# Antibody variants against ATP synthase subunit F

A lone arginine stands out in an otherwise uncharged, leucine-rich helix of the target, ATP synthase subunit F from Anaerococcus. That helix and its neighbouring loops and strands form the site for an antibody Fv. All structures and binding effects here are computed, not measured, and may be mistaken.

Target sequence: MKAKIITNDMSLLLGFRLGGIEGVIVEKENEISENFQKLAKEKDLALIIFSKFCYEKIKKEVEDYRVDNATPLVVVLD

Starting antibody: VH: QITLKESGPTLVKPTQTLTLTCTFSGFSLGTDVLIVSWIRQPPGKALEWLASILVNDFKFYNPSLKSRLTVTKDTSKNQVVLTMTNMDPVDTATYYCARFGYDKKLYWGQGTLVTVSS VL: DIQMTQSPSSLSTSVGDRVTITCRASQDIKYYLAWYQQKPGKAPKLLIYDASNLQSGVASRFSGSGSGTDFTFTISSLQPEDVATYFCQQFYYSPRTFGQGTKLEIK

Modelled complex:
């Protein structure tokens, strides 16, 4: 079972990486979308964690994907 | 004041199961914490990451120890618990819990020395 | 697992001296390296993350540099309270691994 974080905030990424969770730093909508699409297709990825900033940039895309796809689960950090 | 305290036995016999509890004060595990990790340090050796548990209860383990480790949390008690089976003298170490929260700060407990000996 | 090798394993020097500790990773870890200070009987304290970024509340005499496989930690002017063991940690590969530590003492 794997999880990944998509965030614009290096402090968040550091905290999660210290706990064994990989992630990416992205800020532009197209980069956030590209990373989400790549991660959503990974076979063994159970969870994507978003910073609030990143999620809000692609919220509709994520919600649309989740209509037809039970995995990965999505957690948005405040 | 945010503090973390590890508690549990200081002496364990080989083959026994170790249960360590990390109790959090000054913040709520249910609302303020993103990830809690367990790390150990054998005497005179490097730190070794053991396990982590996320805000949404997802759990991650060091692959070399995965079959022996279980991490859980109880938000009502403000506690995270580590269980490690089949203890061996090589597992003698100081065990730490560490917390990263929404304040983006990393806090460690003081550690507890666990000795595994006949 | 990624091996993290620190040099030297121990160091004894004088107050006011410049201290340099190196850390070598067995594979390219980019800039994903942290430095910790551990004083006797205390938990480790994060000093530097991402090779060169000083953690909030950490004294400016501490610094880090490097990328790839070779990293350097520096104390510009050693103070008495800096007696500790210093560890590097890589956080690019799973599992996260630590160096063996460098014990710093004052003559």
């Amino acid at each position: 079972m794997k999880a990944k974080i998509i965030t614009n905030d290096m402090s968040l990424l550091l905290g999660f990486r210290l706990g064994g969770i990989e992630g990416v730093i992205v800020e532009k909508e197209n980069e956030i979308s590209e990373n989400f699409q790549k991660l959503a297709k990974e076979k063994d990825l159970a969870l994507i964690i978003f910073s609030k900033f990143c999620y809000e940039k692609i919220k509709k895309e994520v919600e649309d994907y989740r209509v037809d796809n039970a995995t990965p689960l999505v957690v948005v950090l405040d | 004041q945010i503090t973390l305290k590890e508690s549990g036995p200081t002496l364990v016999k080989p083959t026994q199961t170790l249960t360590l509890t990390c109790t959090f004060s000054g913040f709520s595990l249910g609302t303020d914490v993103l990830i809690v990790s367990w790390i150990r340090q054998p005497p005179g050796k490097a730190l070794e990451w053991l396990a982590s548990i996320l805000v949404n209860d997802f759990k991650f383990y060091n692959p070399s120890l995965k079959s022996r480790l279980t991490v859980t949390k109880d938000t009502s008690k403000n506690q995270v618990v580590l269980t490690m089976t089949n203890m061996d003298p090589v597992d003698t170490a100081t065990y730490y819990c560490a917390r990263f929260g929404y304040d983006k700060k990393l806090y460690w407990g003081q550690g507890t020395l666990v000795t595994v000996s006949s | 697992d990624i091996q993290m090798t620190q040099s030297p394993s121990s160091l004894s020097t004088s107050v006011g001296d410049r201290v340099t500790i190196t850390c070598r990773a067995s594979q390219d870890i980019k800039y994903y390296l942290a430095w910790y200070q551990q004083k006797p009987g205390k938990a480790p304290k994060l000093l530097i993350y991402d090779a060169s970024n000083l953690q909030s509340g950490v004294a400016s005499r501490f610094s880090g540099s490097g990328s790839g496989t070779d990293f350097t930690f520096t104390i510009s002017s050693l103070q008495p309270e800096d007696v500790a063991t210093y560890f590097c940690q890589q956080f690019y590969y799973s599992p996260r691994t630590f160096g063996q530590g460098t014990k710093l003492e004052i003559k």

Numbering runs sequentially along each chain, and antibody residues are marked heavy or light. Each variant is built on and compared with the baseline, the best design so far.

## Light Y to S at position 93

Light Y93, in CDR-L3, has no steady contact with the target. How does serine affect the favourability of binding?

Prediction: It is essentially unaffected, and the baseline stays. The variant's pose is uncertain, but the ring seems dispensable.

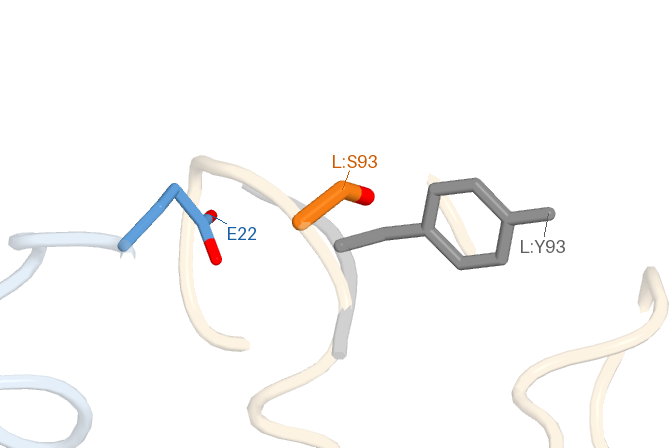
Light Y to S at position 93 near target E22, with the old side chain gray, the new one orange and target residues blue. Each close-up shows one of several predicted models, with close polar atoms joined by dashes; the description keeps to bonds found in a majority of the models.

## Light Y to L at position 49

Light Y49, a framework residue, rests against target M10 and L14. Does leucine deserve priority?

Prediction: Not particularly; binding is about the same, and tyrosine stays. Leucine may serve this greasy patch equally well, though no reliable pose confirms it.

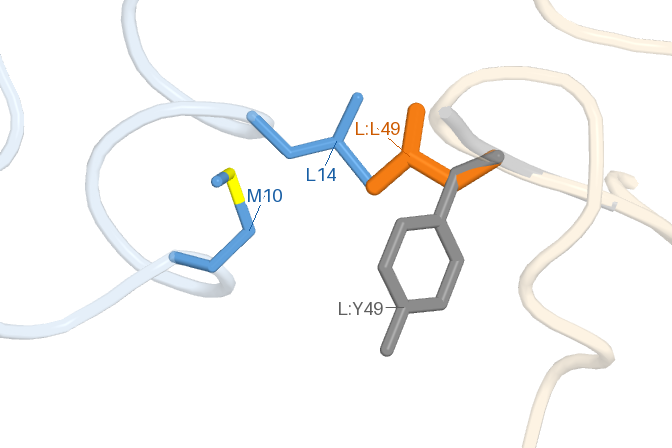
Light Y to L at position 49, laid onto the earlier design's pose, with target M10 and L14.

## Heavy Y to L at position 102

Heavy Y102, in CDR-H3, touches the target's last residues, L77 and D78. What affinity change is expected with leucine?

Prediction: A decrease, so tyrosine stays. The variant cannot be placed confidently, but leucine may lack the reach or polar tip that suits this charged chain end.

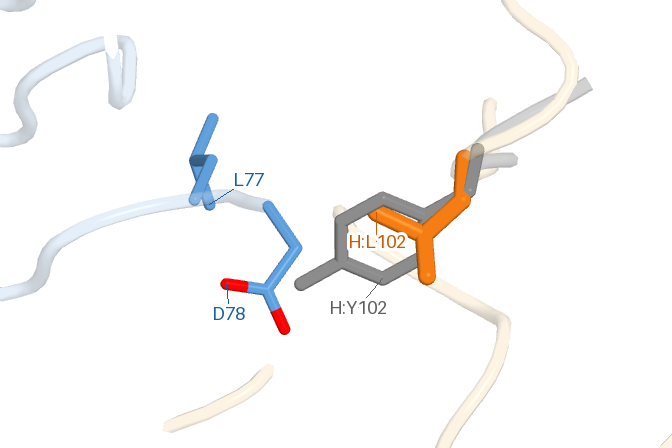
Heavy Y to L at position 102, with target L77 and D78.

## Heavy S to E at position 52 and F to M at position 100

Heavy S52, in CDR-H2, hydrogen-bonds to the backbone of target G19, while heavy F100, in CDR-H3, covers target L12 and G15. With glutamate and methionine, is binding up, down or flat?

Prediction: Down, and neither is kept. A larger, charged side chain may fit poorly against the target backbone, but the pose is uncertain and either mutation could be responsible.

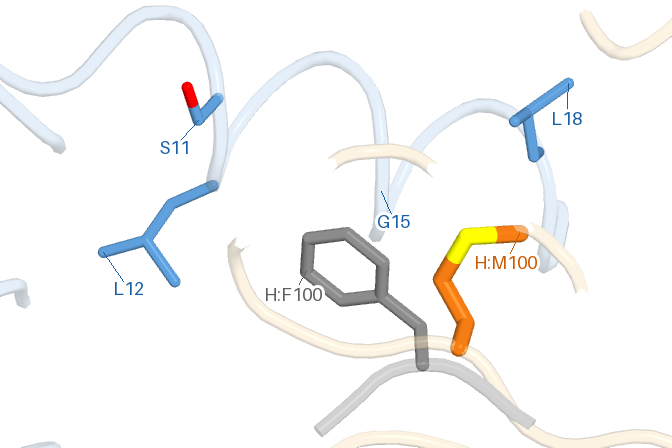
Heavy F to M at position 100, with target S11, L12, G15 and L18.

## Light Y to R at position 92

Light Y92, in CDR-L3, only grazes target E22. Could arginine strengthen binding?

Prediction: No, binding likely stays level, and the baseline stands. Arginine also just brushes target E22. Nearby, light R96 trades its salt bridge with that glutamate for a hydrogen bond to the backbone of target G20, perhaps an even exchange.

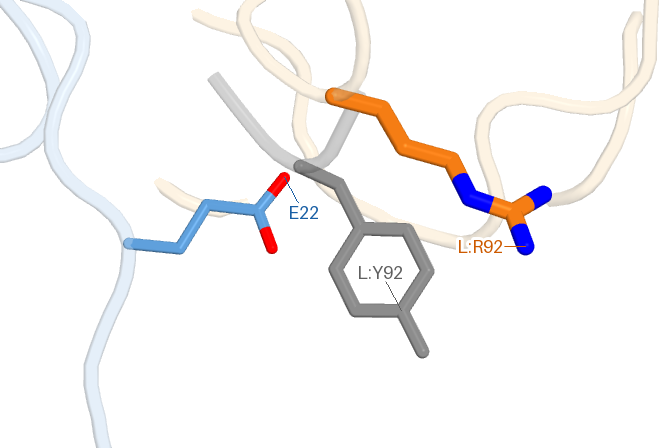
Light Y to R at position 92, with target E22.

## Light R to V at position 96

Light R96, in CDR-L3, hydrogen-bonds to the backbone of target R17, touches target G20 and forms a salt bridge with target E22. If we substitute valine, do we lose affinity?

Prediction: No, we gain it, and this becomes the baseline. Valine lies against target R17 and L18, and heavy I39 and L106 also reach that leucine, although some contacts elsewhere lapse. Burying target L18 probably outweighs the lost polar bonds, which must compete with water.

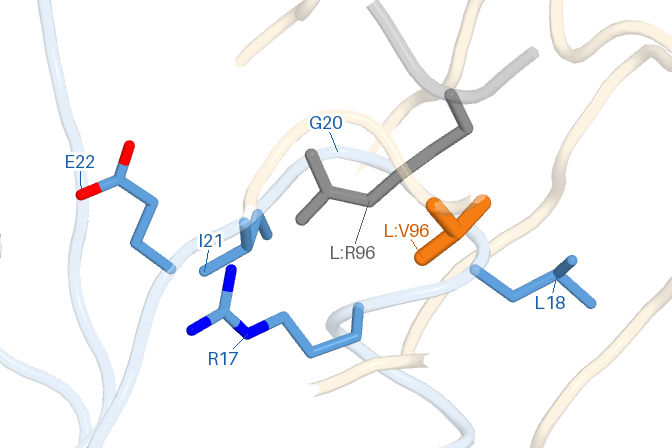
Light R to V at position 96, with target R17, L18, G20, I21 and E22.

## Heavy F to L at position 100

Heavy F100 sits over L12 and G15 of the target helix. How does leucine affect the favourability of binding?

Prediction: It hardly changes, so phenylalanine stays. Leucine keeps both contacts and adds target F16, suggesting that hydrophobic cover matters more here than an aromatic ring.

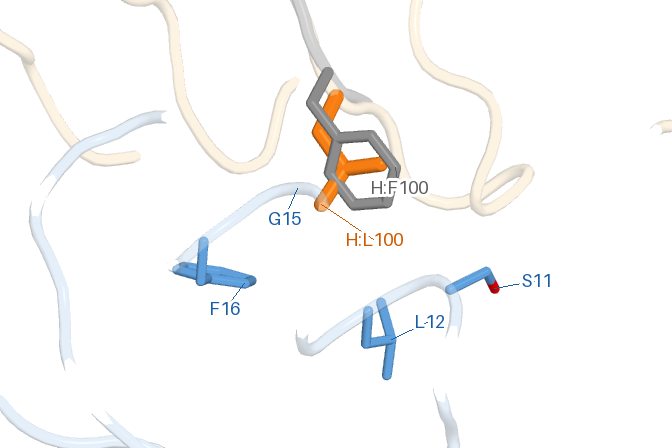
Heavy F to L at position 100, with target S11, L12, G15 and F16.

## Heavy F to I at position 60 and light Y to S at position 93

Heavy F60, in CDR-H2, touches target K2, A3 and I21, and light Y93 now skims target R17. Should we prioritize isoleucine and serine here?

Prediction: Yes, binding rises, and both join the baseline. Isoleucine keeps only target I21, while serine lightly meets target R17 and E22. Heavy F58 picks up target A3, and the light S94 backbone hydrogen-bonds to target E22.

Smaller side chains may let the loops settle closer. Serine alone is neutral on the starting design, which points toward isoleucine, but the baseline has since changed.

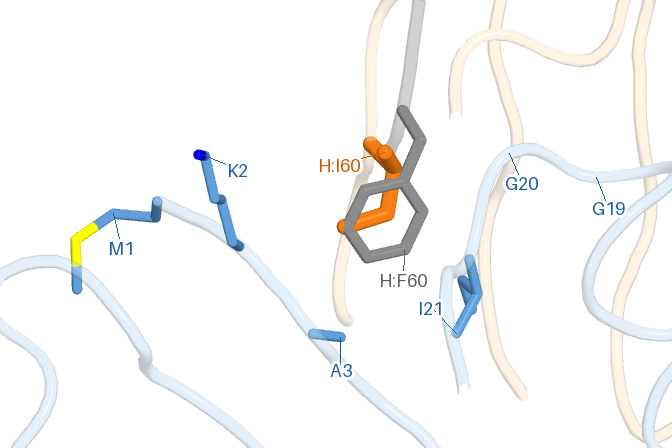
Heavy F to I at position 60, with target M1, K2, A3, G19, G20 and I21.

## Light F to Y at position 91

Light F91, in CDR-L3, contacts target M10, L14 and R17, and its backbone hydrogen-bonds to that arginine. What affinity change is expected with tyrosine?

Prediction: A large increase, giving a new baseline. Tyrosine keeps the backbone bond and lies across target L14, R17 and L18. Light Q89 gains a hydrogen bond to the backbone of target L18, while heavy W49 and S52 lose some packing around target G19. The added hydroxyl has no evident target partner, so it may act by reseating the ring and its neighbours.

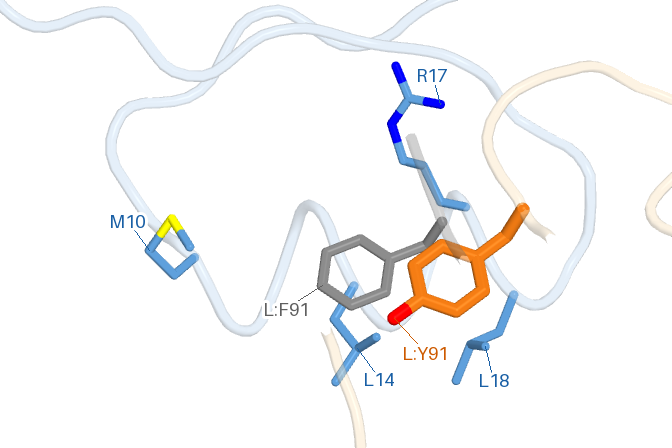
Light F to Y at position 91, with target M10, L14, R17 and L18.

## Heavy T to P at position 31

Heavy T31, in CDR-H1, makes no lasting contact with the target. With proline, is binding up, down or flat?

Prediction: Flat, and threonine stays. Proline does not engage the target either, and the loop apparently tolerates its rigidity.

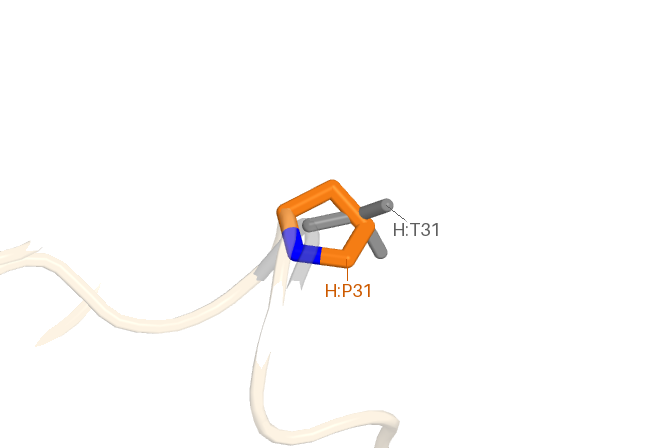
Heavy T to P at position 31, with no target residue close enough to draw.

## Heavy F to R at position 58 and Y to R at position 102

Heavy F58, in CDR-H2, spans target M1, K2, A3, A46 and L47, while heavy Y102 meets target D78. Could arginine at both positions boost binding?

Prediction: No, it likely reduces binding sharply, and the baseline stands. Heavy R58 retains only target M1 and L47, and heavy R102 forms no salt bridge with target D78. Charge probably suits the largely nonpolar patch under heavy position 58 poorly, though both mutations may contribute.

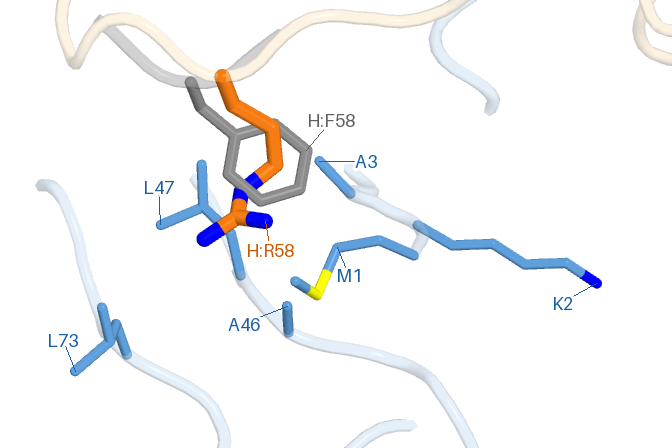
Heavy F to R at position 58, with target M1, K2, A3, A46, L47 and L73.

## Heavy I to N at position 60 and Y to V at position 102

Heavy I60 rests on target G20 and I21, and heavy Y102 on target D78. If we substitute asparagine and valine, do we lose affinity?

Prediction: Yes, affinity falls steeply, and neither is kept. Asparagine still touches target I21 and hydrogen-bonds to the backbone of target G20, but valine loses steady contact. The new bond seemingly cannot repay the reduced hydrophobic cover and shorter reach, whose separate costs are unknown.

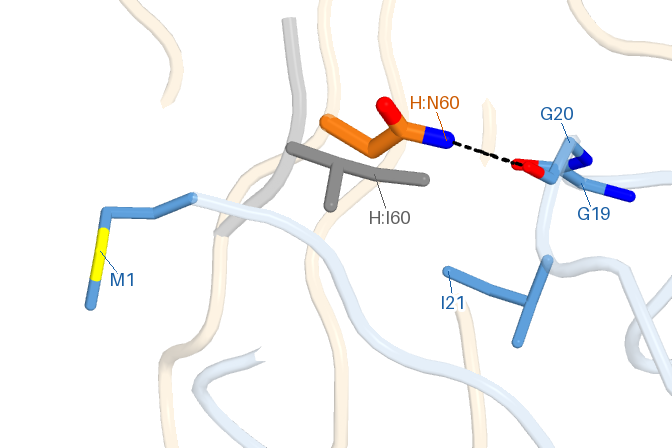
Heavy I to N at position 60, with target M1, G19, G20 and I21.

## Heavy K to H at position 104 and light S to K at position 94

Heavy K104, in CDR-H3, forms a salt bridge with target D9 and touches target S11 and L12. Light S94, in CDR-L3, hydrogen-bonds to target G20 and E22. How do histidine and lysine affect the favourability of binding?

Prediction: It drops greatly, so the baseline stays. Histidine hydrogen-bonds to target S11 but gives up the salt bridge. Lysine keeps its backbone bond to target E22 but loses the bond to target G20, and light Y92 releases target R17. These polar losses plausibly explain the drop, without singling out either mutation.

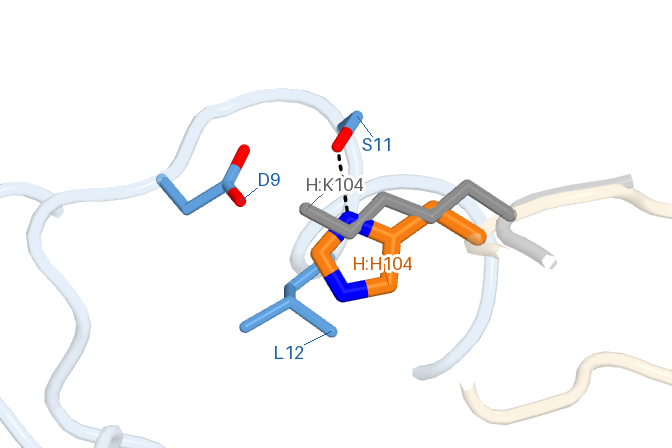
Heavy K to H at position 104, with target D9, S11 and L12.

## Heavy N to D at position 56 and L to Y at position 106

Heavy N56, in CDR-H2, touches target V75, and heavy L106, in CDR-H3, just reaches target L18. Do aspartate and tyrosine deserve priority?

Prediction: Not particularly; binding is about unchanged, and neither is carried forward. Aspartate still meets target V75. Tyrosine contacts target G15 and L18 and hydrogen-bonds to the backbone of target G15 and G19. The contacts do not explain why these additions bring no gain.

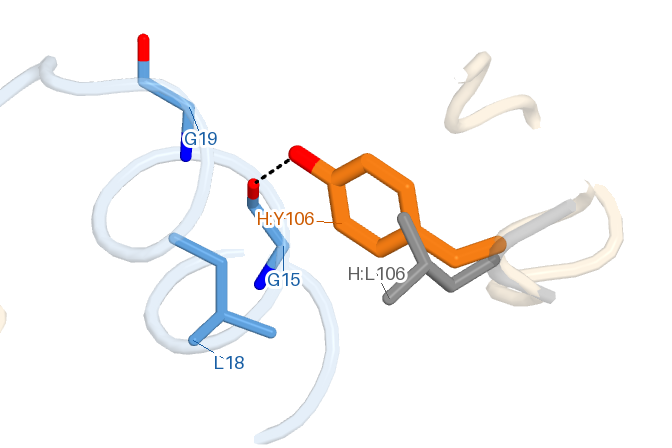
Heavy L to Y at position 106, with target G15, L18 and G19.

## Heavy F to M at position 58

Heavy F58 covers target M1, K2, A3, A46 and L47. What affinity change is expected with methionine?

Prediction: A decrease, so phenylalanine stays. Methionine misses target A46, and nearby heavy L54 loses target F16 and I49. A broad, rigid ring probably fills this patch better than a flexible chain, even a hydrophobic one.

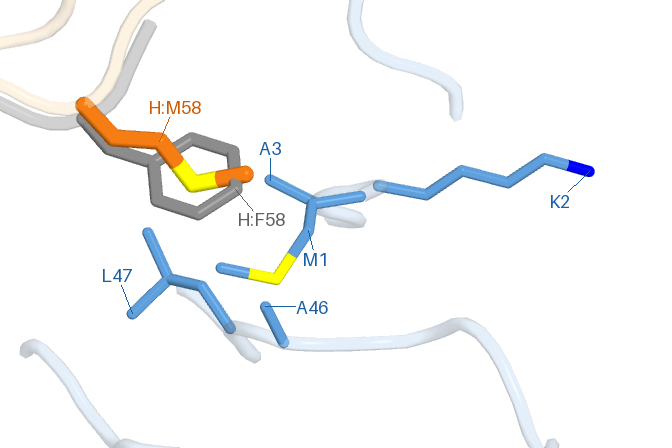
Heavy F to M at position 58, with target M1, K2, A3, A46 and L47.

## Light Y to E at position 92

Light Y92 now hydrogen-bonds through its backbone to target R17. With glutamate, is binding up, down or flat?

Prediction: Flat, and tyrosine stays. The bond survives. The side chain seems to contribute little, consistent with the level result for arginine.

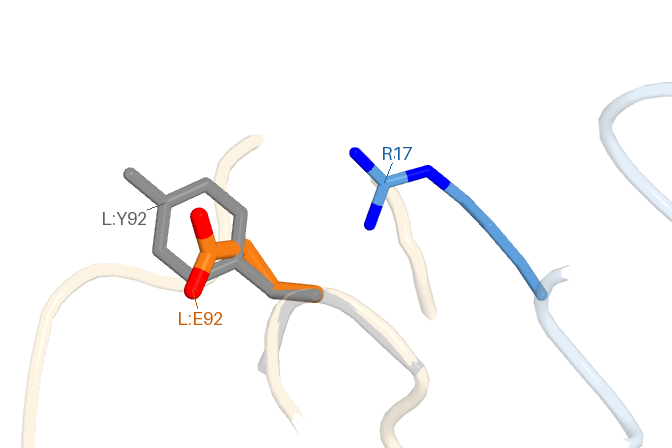
Light Y to E at position 92, with target R17.

## Light Y to R at position 49 and Y to L at position 91

Light Y49 touches target L14, and light Y91 spans target L14, R17 and L18. Could arginine and leucine tighten binding?

Prediction: No, they likely weaken it, and the baseline stands. Arginine still meets target L14, but leucine does not, and light Q89 loses its bond to target L18. Leucine may cover the helix less well than a ring, although the new charge could also be costly.

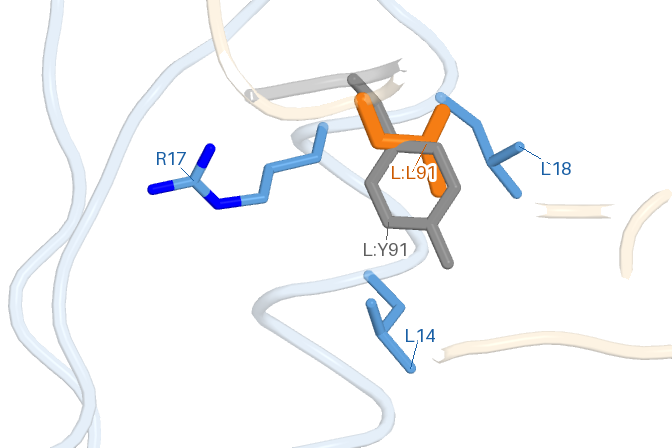
Light Y to L at position 91, with target L14, R17 and L18.

## The best design

The final baseline carries light R to V at position 96, Y to S at position 93 and F to Y at position 91, plus heavy F to I at position 60. Its predicted binding is far better than the starting antibody's, and its interface is modelled with confidence.

Final sequence: VH: QITLKESGPTLVKPTQTLTLTCTFSGFSLGTDVLIVSWIRQPPGKALEWLASILVNDFKIYNPSLKSRLTVTKDTSKNQVVLTMTNMDPVDTATYYCARFGYDKKLYWGQGTLVTVSS VL: DIQMTQSPSSLSTSVGDRVTITCRASQDIKYYLAWYQQKPGKAPKLLIYDASNLQSGVASRFSGSGSGTDFTFTISSLQPEDVATYFCQQYYSSPVTFGQGTKLEIK

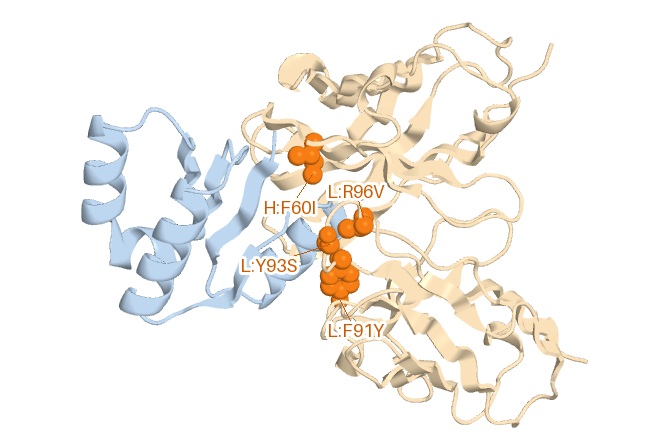
The whole final complex, with the target pale blue, the binder pale orange and side chains that differ from the start as orange spheres.

## What this target wants

Around target L14, R17 and L18, the predictions favour tyrosine at light position 91 and a small hydrophobic residue, valine, at light position 96. They also favour an aromatic ring at heavy position 58 and, less certainly, a compact hydrophobic side chain at heavy position 60 against target I21. Heavy position 102 prefers tyrosine near target D78, while heavy position 100 accepts phenylalanine or leucine over the helix.

The predictions also support keeping the salt bridge from heavy K104 to target D9, and the small serines at heavy position 52 and light position 94 that bond to the backbone of target G19 and G20. That evidence comes only from paired mutations.

They disfavour arginine at light position 96, flexible or charged replacements for heavy F58, and shorter side chains at heavy position 102. The substitutions tried alone at heavy position 31 and light positions 49, 92 and 93 make little predicted difference.